The starting design was a 120-residue nanobody (VHH) modelled against trafficking protein particle complex subunit 6B from Malassezia. It sat across several target strands, with CDR3 reaching a neighbouring helix.

Target sequence: MAATLAQSAAYKTKRANDMVAQLHLDDPDARVPPALSSADEAEMANSRMEAVGAHAGACLVERLATDRPRTKDTLERVKFVCKELWTTVWDKQIDNLRTNHRGVFVLQDNHFRPLLGVRDAPVYVAQQLAYATGIIQGALRRLGVAASVHADASAMPQCAFHVRVAT

Starting nanobody: EVQLAESGGGLVEPGGSLRLSCAASGRDFEIYSMGWGRQAPGKQRELVATISTDGSTKYVDSVKGRFTISRDNAKNTVYLQMNSLKPEDTAVYYCNAEISSEWGPGGDSWGQGTQVTVSS

Co-folded model of the target and the binder:
């Protein structure tokens, strides 16, 4: 029982990561950069990881939403990211979806898998947040929603993604 | 996560006025429905005024016409103007921030409170 569950979780995580890699991530070397000695180099690495995420998110939408209903409801598009996409990438759904119903959404993951067990690794954390932010933004853009995304991981492993739809 | 700090409480005579302020910190102040609750000695805390994200307001009957809630999204601040104060308005007043949830638990934050005492 325990070994089977652990093997299944590990397999699903590997499969999701493999599927993302097969979606033509052009610069995988940026995923785990060495400790950077310059703020400019760190910003470039974060920006590259966000761009990688955005490409992956758009590609995932194309594969996962092949038979989705045509809708202009922004909330339903955000729910797709919270459920189908999040499960594909991180093997769980978003735990809490909050909104002001005026174009702002907060996607909360109480145990964000890339941050589980992480201690004193701010460069790694920043890269994981940039990747996740990119995935959300790229997926929403492919779904027809232009939005900015900001990640808050002040209470790790809890992470909240603040999505603001462009007017 | 939003953090709330109230100010403006004090001692006032019946019929007097006070203006409470609540400074909010954190990201995206405009996504929260804001409110003021109060807790009198020996009673349960009650919401007395709310202001939603679009500026719509609601009041309990006991304060309608006397209390006005407002918000300034540029300053991340919510106010409660209290006029024609009565001794029964004596309470600790708490700022409240709420966000509705499509699923999972709702978000609810309260400040530390500021004392308002209406005494003859």
């Amino acid at each position: 029982m325990a070994a089977t569950l652990a093997q299944s979780a590990a397999y699903k995580t590997k499969r999701a990561n493999d599927m993302v890699a097969q979606l033509h991530l052009d610069d995988p070397d940026a995923r785990v950069p060495p400790a950077l000695s310059s703020a400019d180099e760190a910003e470039m690495a974060n920006s590259r990881m966000e761009a990688v995420g955005a490409h992956a998110g758009a590609c995932l939408v194309e594969r996962l939403a092949t038979d989705r209903p045509r809708t202009k409801d922004t909330l339903e598009r955000v729910k797709f990211v919270c459920k189908e996409l999040w499960t594909t990438v991180w093997d769980k759904q978003i735990d809490n979806l909050r909104t002001n119903h005026r174009g702002v959404f907060v996607l909360q993951d109480n145990h964000f898998r890339p941050l589980l067990g992480v201690r004193d690794a701010p460069v790694y954390v920043a890269q994981q947040l940039a990747y996740a932010t990119g995935i959300i933004q790229g997926a929403l853009r492919r779904l027809g929603v232009a939005a900015s995304v900001h990640a808050d991981a002040s209470a790790m492993p809890q992470c909240a993604f603040h999505v603001r739809v462009a007017t | 996560e939003v953090q709330l700090a109230e100010s403006g409480g004090g001692l006032v005579e019946p019929g007097g006025s006070l203006r409470l302020s609540c400074a909010a910190s954190g990201r995206d102040f405009e996504i929260y429905s804001m409110g003021w609750g109060r807790q009198a000695p020996g009673k349960q805390r009650e919401l007395v005024a709310t202001i939603s994200t679009d500026g719509s307001t609601k009041y309990v009957d006991s304060v309608k016409g006397r209390f006005t809630i407002s918000r300034d999204n540029a300053k991340n601040t919510v106010y409660l103007q209290m006029n024609s104060l009565k001794p029964e308005d004596t309470a600790v007043y708490y700022c409240n921030a709420e966000i509705s949830s499509e699923w999972g638990p709702g978000g609810d934050s309260w400040g530390q409170g500021t004392q308002v005492t209406v005494s003859s």

All structures and binding outcomes described here were computed, not measured. Residues are numbered sequentially along each chain, rather than by an antibody scheme.

In CDR3, Ser100 paired backbone to backbone with target Thr99, as did Glu102 and Trp103 with target Leu97. Ser101 and the Pro105 backbone hydrogen-bonded to target Asn96, while the Glu102 and Trp103 side chains met the helix. In CDR1, Arg27 lay against target His150 and His162, Asp28 and Glu30 formed salt bridges with target Arg164, and Ile31 rested on target Asn100 and Val104. Each step mutated the reference, meaning the best design so far, and was compared with it.

For p.Ile99Val/p.Pro105Met, computed binding was essentially unaltered. The shorter Val99 still leaned on target Arg98 but no longer on Thr99. Met105 kept the hydrogen bonds to target Asn96 and Arg98, probably because they came from the backbone and needed no particular side chain. The starting design remained the reference.

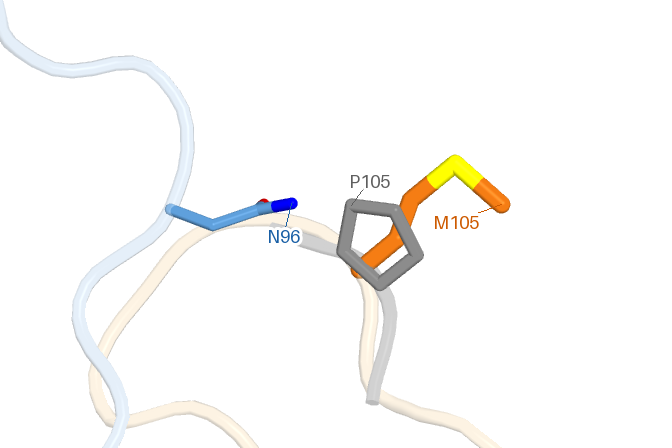
Close-up of p.Pro105Met near target Asn96, with the old side chain gray, the new one orange and the target blue. Dashes in these pictures mark polar contacts in a single prediction; only those that persist from model to model count as bonds in the text.

There was reason to expect that p.Ser100Gly/p.Ser101Gly weakened binding. The serines had bonded to target Thr99 and Asn96, respectively, whereas the variant could not be placed reliably. Glycine lacks a hydroxyl, and two in succession may have loosened the stretch of CDR3 that paired with the target strand. Neither was kept.

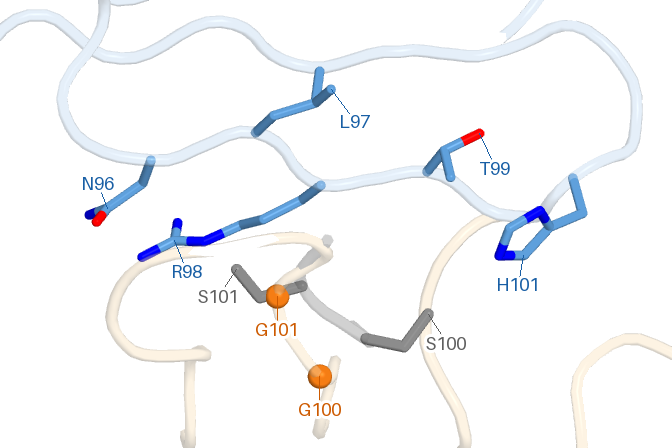
The p.Ser100Gly/p.Ser101Gly mutations beside target Asn96, Leu97, Arg98, Thr99 and His101.

In the model, p.Ile31Thr/p.Gly104Lys rendered the binder less sticky toward the target and was discarded. Ile31 had rested on target Asn100 and Val104, and Gly104 had grazed target Asp95 and Asn96. No dependable pose emerged, so the loss of nonpolar surface at 31 and the added bulk at 104 both remained possible causes.

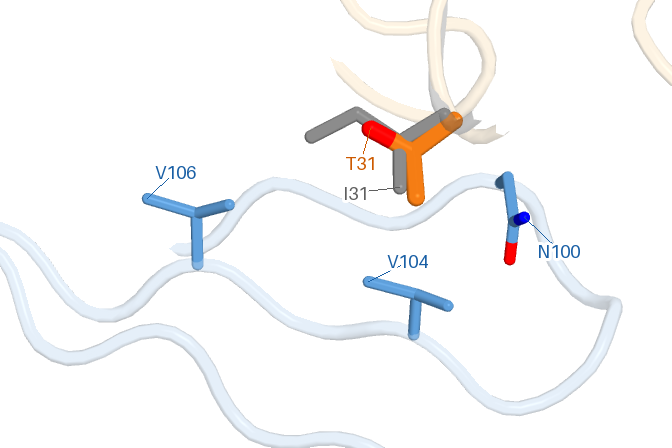
The p.Ile31Thr mutation laid onto the earlier design's pose, with target Asn100, Val104 and Val106.

Against the target, p.Ile99Gln/p.Glu102Phe made for a far worse predicted binder and was dropped. Ile99 had contacted target Arg98 and Thr99, while Glu102 had formed a salt bridge with target Lys79 and a hydrogen bond with target His101. The new contacts were uncertain. A phenyl ring cannot replace a carboxylate's polar interactions, although Gln99 may also have contributed.

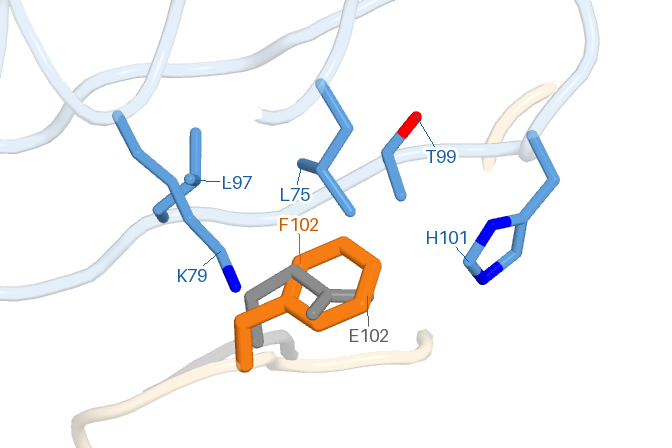
The p.Glu102Phe mutation among target Leu75, Lys79, Leu97, Thr99 and His101.

Much weaker binding was computed for p.Ser101Glu/p.Gly106Gln. Ser101 had bonded to target Asn96, and Gly106 had only brushed target Arg98. Two longer side chains may have crowded the loop against the strand, but there was no trustworthy structure in which to check this. The reference stood.

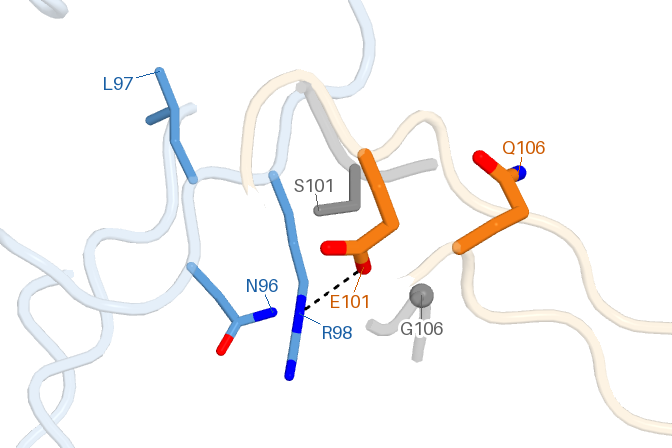
The p.Ser101Glu/p.Gly106Gln mutations beside target Asn96, Leu97 and Arg98.

The pair p.Ile99Ala/p.Gly104Asn was expected to make binding much weaker and was set aside. Its position on the target was unresolved. Alanine may have given up the packing of Ile99 on target Arg98 and Thr99, while asparagine may have strained the loop where glycine had skirted target Asp95 and Asn96.

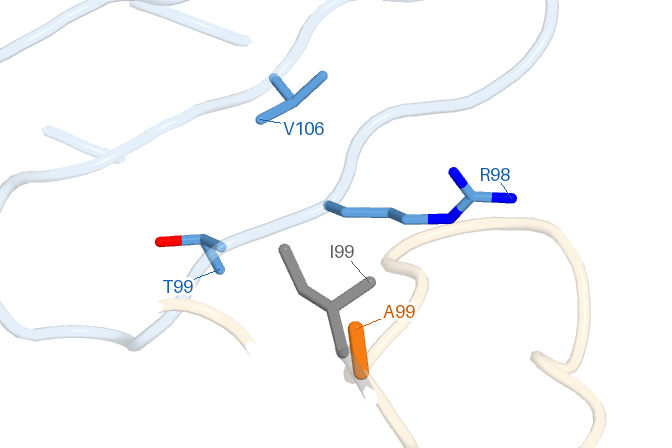
The p.Ile99Ala mutation with target Arg98, Thr99 and Val106.

As modelled, p.Trp103Ile rendered the binder stickier. Isoleucine retained the packing on target Cys82, Lys83 and Leu97 and the backbone pairing with Leu97, but gave up tryptophan's contact with target Lys79 and its hydrogen bond to the Ile94 backbone. In CDR1, Asp28 and Ile31 gained contact with target Val106, and Ile31 also with target Thr99. A smaller hydrophobic residue against the helix may have let the nanobody settle more closely on the strands. This variant became the reference.

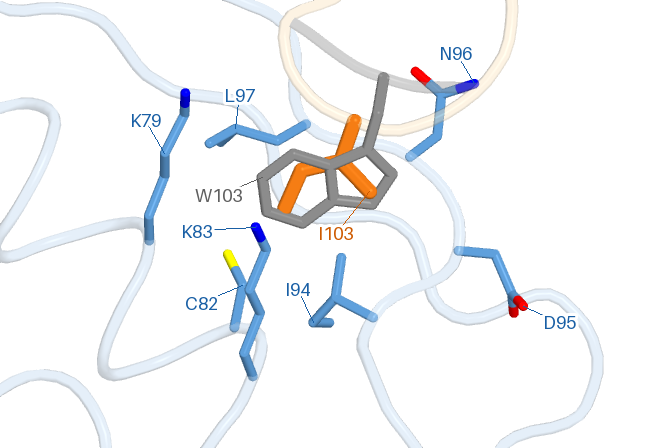
The p.Trp103Ile mutation among target Lys79, Cys82, Lys83, Ile94 and Leu97.

The mutation p.Gly104Glu made for a far worse binder in the prediction and was not retained. Gly104 had lain in light contact with target Asp95 and Asn96, and the variant had no reliable placement. Repulsion from Asp95 was plausible, but lysine and asparagine here had also accompanied losses, suggesting a broader need for glycine's small size or backbone freedom.

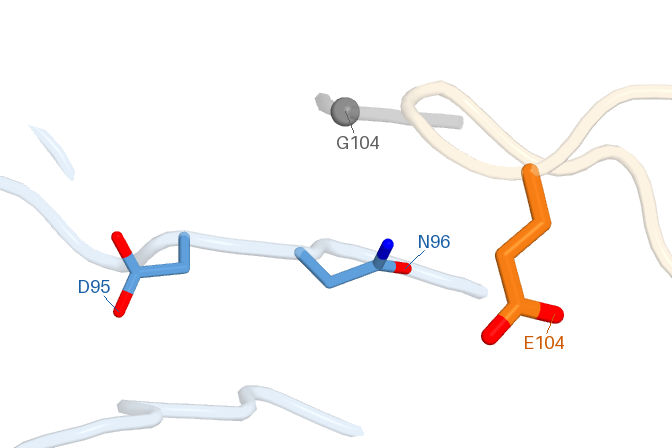
The p.Gly104Glu mutation laid onto the earlier design's pose, beside target Asp95 and Asn96.

For p.Ile99Trp, the computation gave tighter binding. Tryptophan, like isoleucine, lay against target Arg98. Binder Ile31 gained contact with that arginine while leaving target Thr99 and Asn100, and Asp28 lost its packing on target Val106. An indole offers arginine a broad surface and possible cation–π attraction, which could explain the gain, although the contacts alone did not establish it. Trp99 joined Ile103 in the reference.

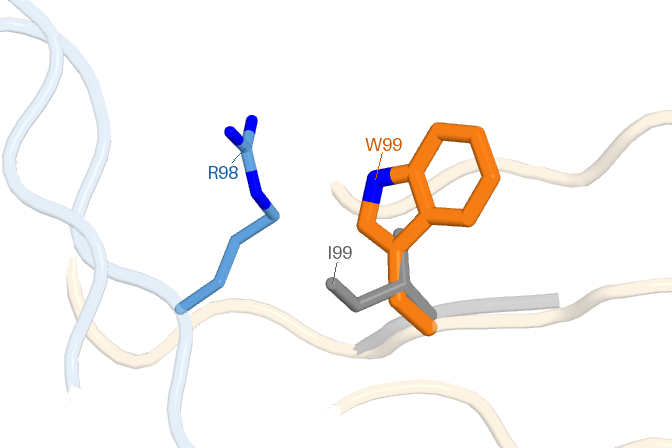
The p.Ile99Trp mutation beside target Arg98.

Binding was expected to be weaker with p.Ser100Trp/p.Ser101Asp, which was rejected. Ser100 by now only grazed target Arg98, and Trp100 found no lasting partner. Asp101 kept the hydrogen bond to target Asn96, packed against Leu97 and Arg98, and added a salt bridge with the latter. However, Pro105 lost its backbone bond to Asn96, and Ile31 traded target Val104 for Thr99. The new charge pair evidently did not offset the other changes.

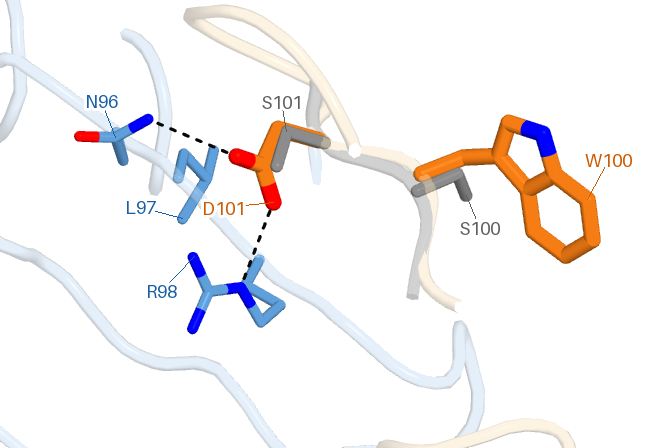
The p.Ser100Trp/p.Ser101Asp mutations with target Asn96, Leu97 and Arg98.

In the model, p.Thr53Asn left the binder about as sticky as before. This CDR2 residue exchanged packing on target Asn100 for a backbone hydrogen bond to Arg102 in the same target loop. Asp28 and Ile31 regained contact with target Val106 and Thr99, respectively. The changes apparently balanced, and the reference kept Thr53.

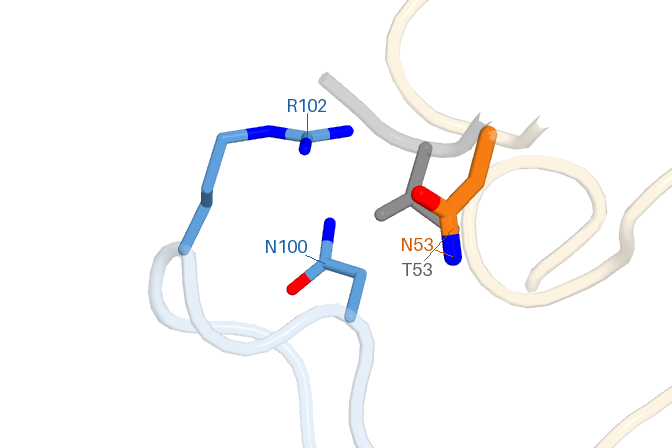
The p.Thr53Asn mutation near target Asn100 and Arg102.

Against the target, p.Asp28Ala/p.Ser101Gln made for a much poorer predicted binder. Ala28 only skimmed the surface where aspartate had bonded to target His162 and paired with Arg164. Gln101 kept serine's bond to target Asn96 and added packing on Asn96 and Arg98, but the Pro105 backbone again lost its bond to Asn96. Either mutation could have been responsible, and neither was carried forward.

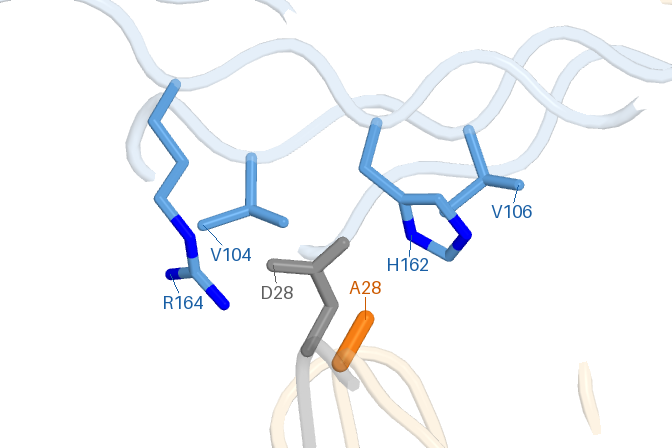
The p.Asp28Ala mutation with target Val104, Val106, His162 and Arg164.

Computed binding for p.Asp54Lys was practically unchanged. Both aspartate and lysine made only glancing contact with target Arg102. Tolerance of a charge reversal beside an arginine suggested that this CDR2 position was peripheral. The reference retained Asp54.

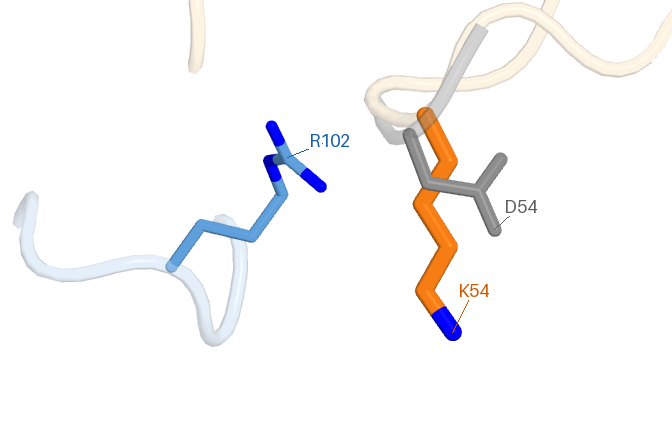
The p.Asp54Lys mutation near target Arg102.

There was reason to expect much weaker binding from p.Ser101Met, and it was discarded. Methionine lay against target Asn96 and Arg98 but lost serine's hydrogen bond to Asn96. The Pro105 backbone bond to Asn96 also disappeared, as it had in the Asp101 and Gln101 variants. This single mutation suggested that position 101 needed a small polar side chain, able to bond to the strand without displacing the rest of the loop.

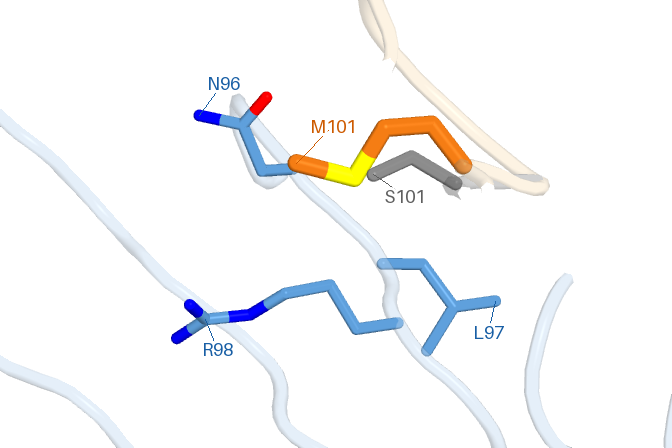
The p.Ser101Met mutation beside target Asn96, Leu97 and Arg98.

As modelled, p.Asp28Asn/p.Ile31Val rendered the binder stickier toward the target. Asn28 gave up aspartate's bond to target His162 and salt bridge with Arg164, instead hydrogen-bonding to Arg164 and the backbones of Phe105 and Val163. An amide both donates and accepts hydrogen bonds, which probably suited these strand backbones. Val31 kept isoleucine's contacts with target Arg98, Val104 and Val106 and added Thr99 and Phe105. Elsewhere, framework Glu1 engaged target Arg98 and Gln158. The two mutations' contributions could not be separated, and both entered the reference.

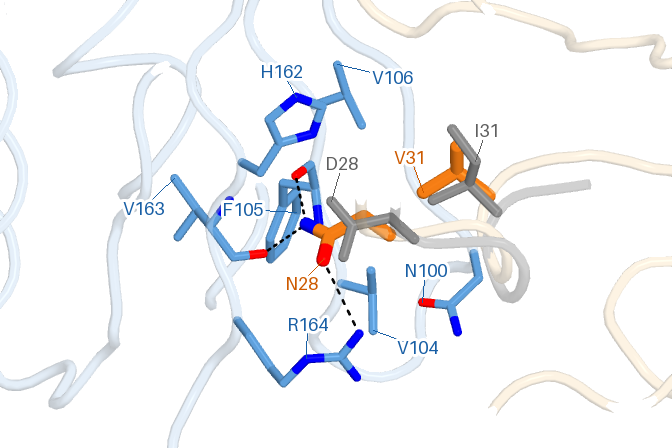
The p.Asp28Asn/p.Ile31Val mutations among target Val104, Phe105, Val106, His162, Val163 and Arg164.

The pair p.Tyr32Glu/p.Pro105Thr made for a worse predicted binder and was not adopted. Glu32 replaced tyrosine's hydrogen bond to target Arg98 with a salt bridge, and Thr105 preserved the backbone bond to target Asn96. CDR2 gained some packing, but Asn28 lost its contact with target Val104 and its bond to Phe105, and Glu1 its bond to target Gln158. A shift in the seating of CDR1 may have outweighed the gains.

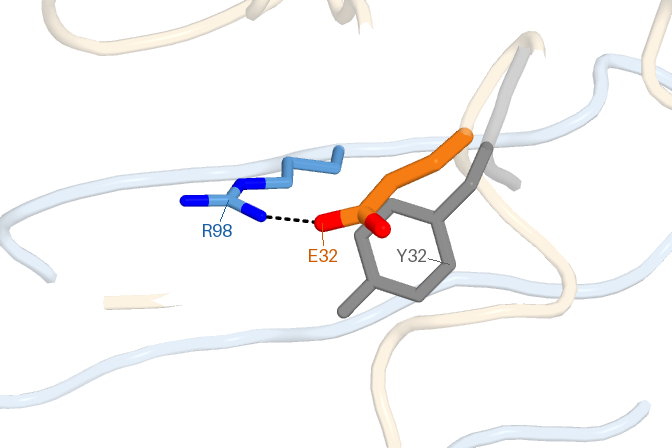
The p.Tyr32Glu mutation beside target Arg98.

The best design overall carried p.Asp28Asn/p.Ile31Val/p.Ile99Trp/p.Trp103Ile. It was predicted to bind far better than the starting design, with a confidently modelled interface.

Final nanobody: EVQLAESGGGLVEPGGSLRLSCAASGRNFEVYSMGWGRQAPGKQRELVATISTDGSTKYVDSVKGRFTISRDNAKNTVYLQMNSLKPEDTAVYYCNAEWSSEIGPGGDSWGQGTQVTVSS

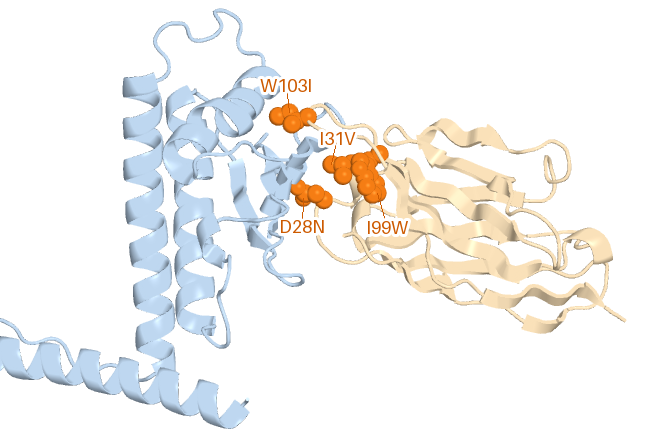
The whole final complex, with the target pale blue, the binder pale orange and the side chains that differ from the start as orange spheres.

Taken together, the predictions favored a binder anchored by CDR3 and CDR1. In CDR3, positions 102 and 103 paired with the backbone of target Leu97, with glutamate at 102 meeting target Lys79 and His101. Single mutations supported an aliphatic isoleucine at 103 against the helix, a broad aromatic at 99 on target Arg98, a small hydrogen-bonding serine at 101, and glycine at 104. In CDR1, the favored combination was an amide at 28 reaching the target backbone and a compact hydrophobic residue at 31 over target Val104 to Val106. Around them, Arg27 lay on target His150 and His162, Glu30 paired with target Arg164, and Tyr32 bonded to target Arg98. The CDR2 changes at 53 and 54 made little difference.

The predictions argued against larger residues at 101 and 104 and, less directly because the mutations came in pairs, against removing the polar groups at 28 and 102. New salt bridges to target Arg98 were no guarantee of improvement, and were disfavored where the binder also lost its backbone bond to target Asn96 or its hydrogen bond to the backbone of target Phe105.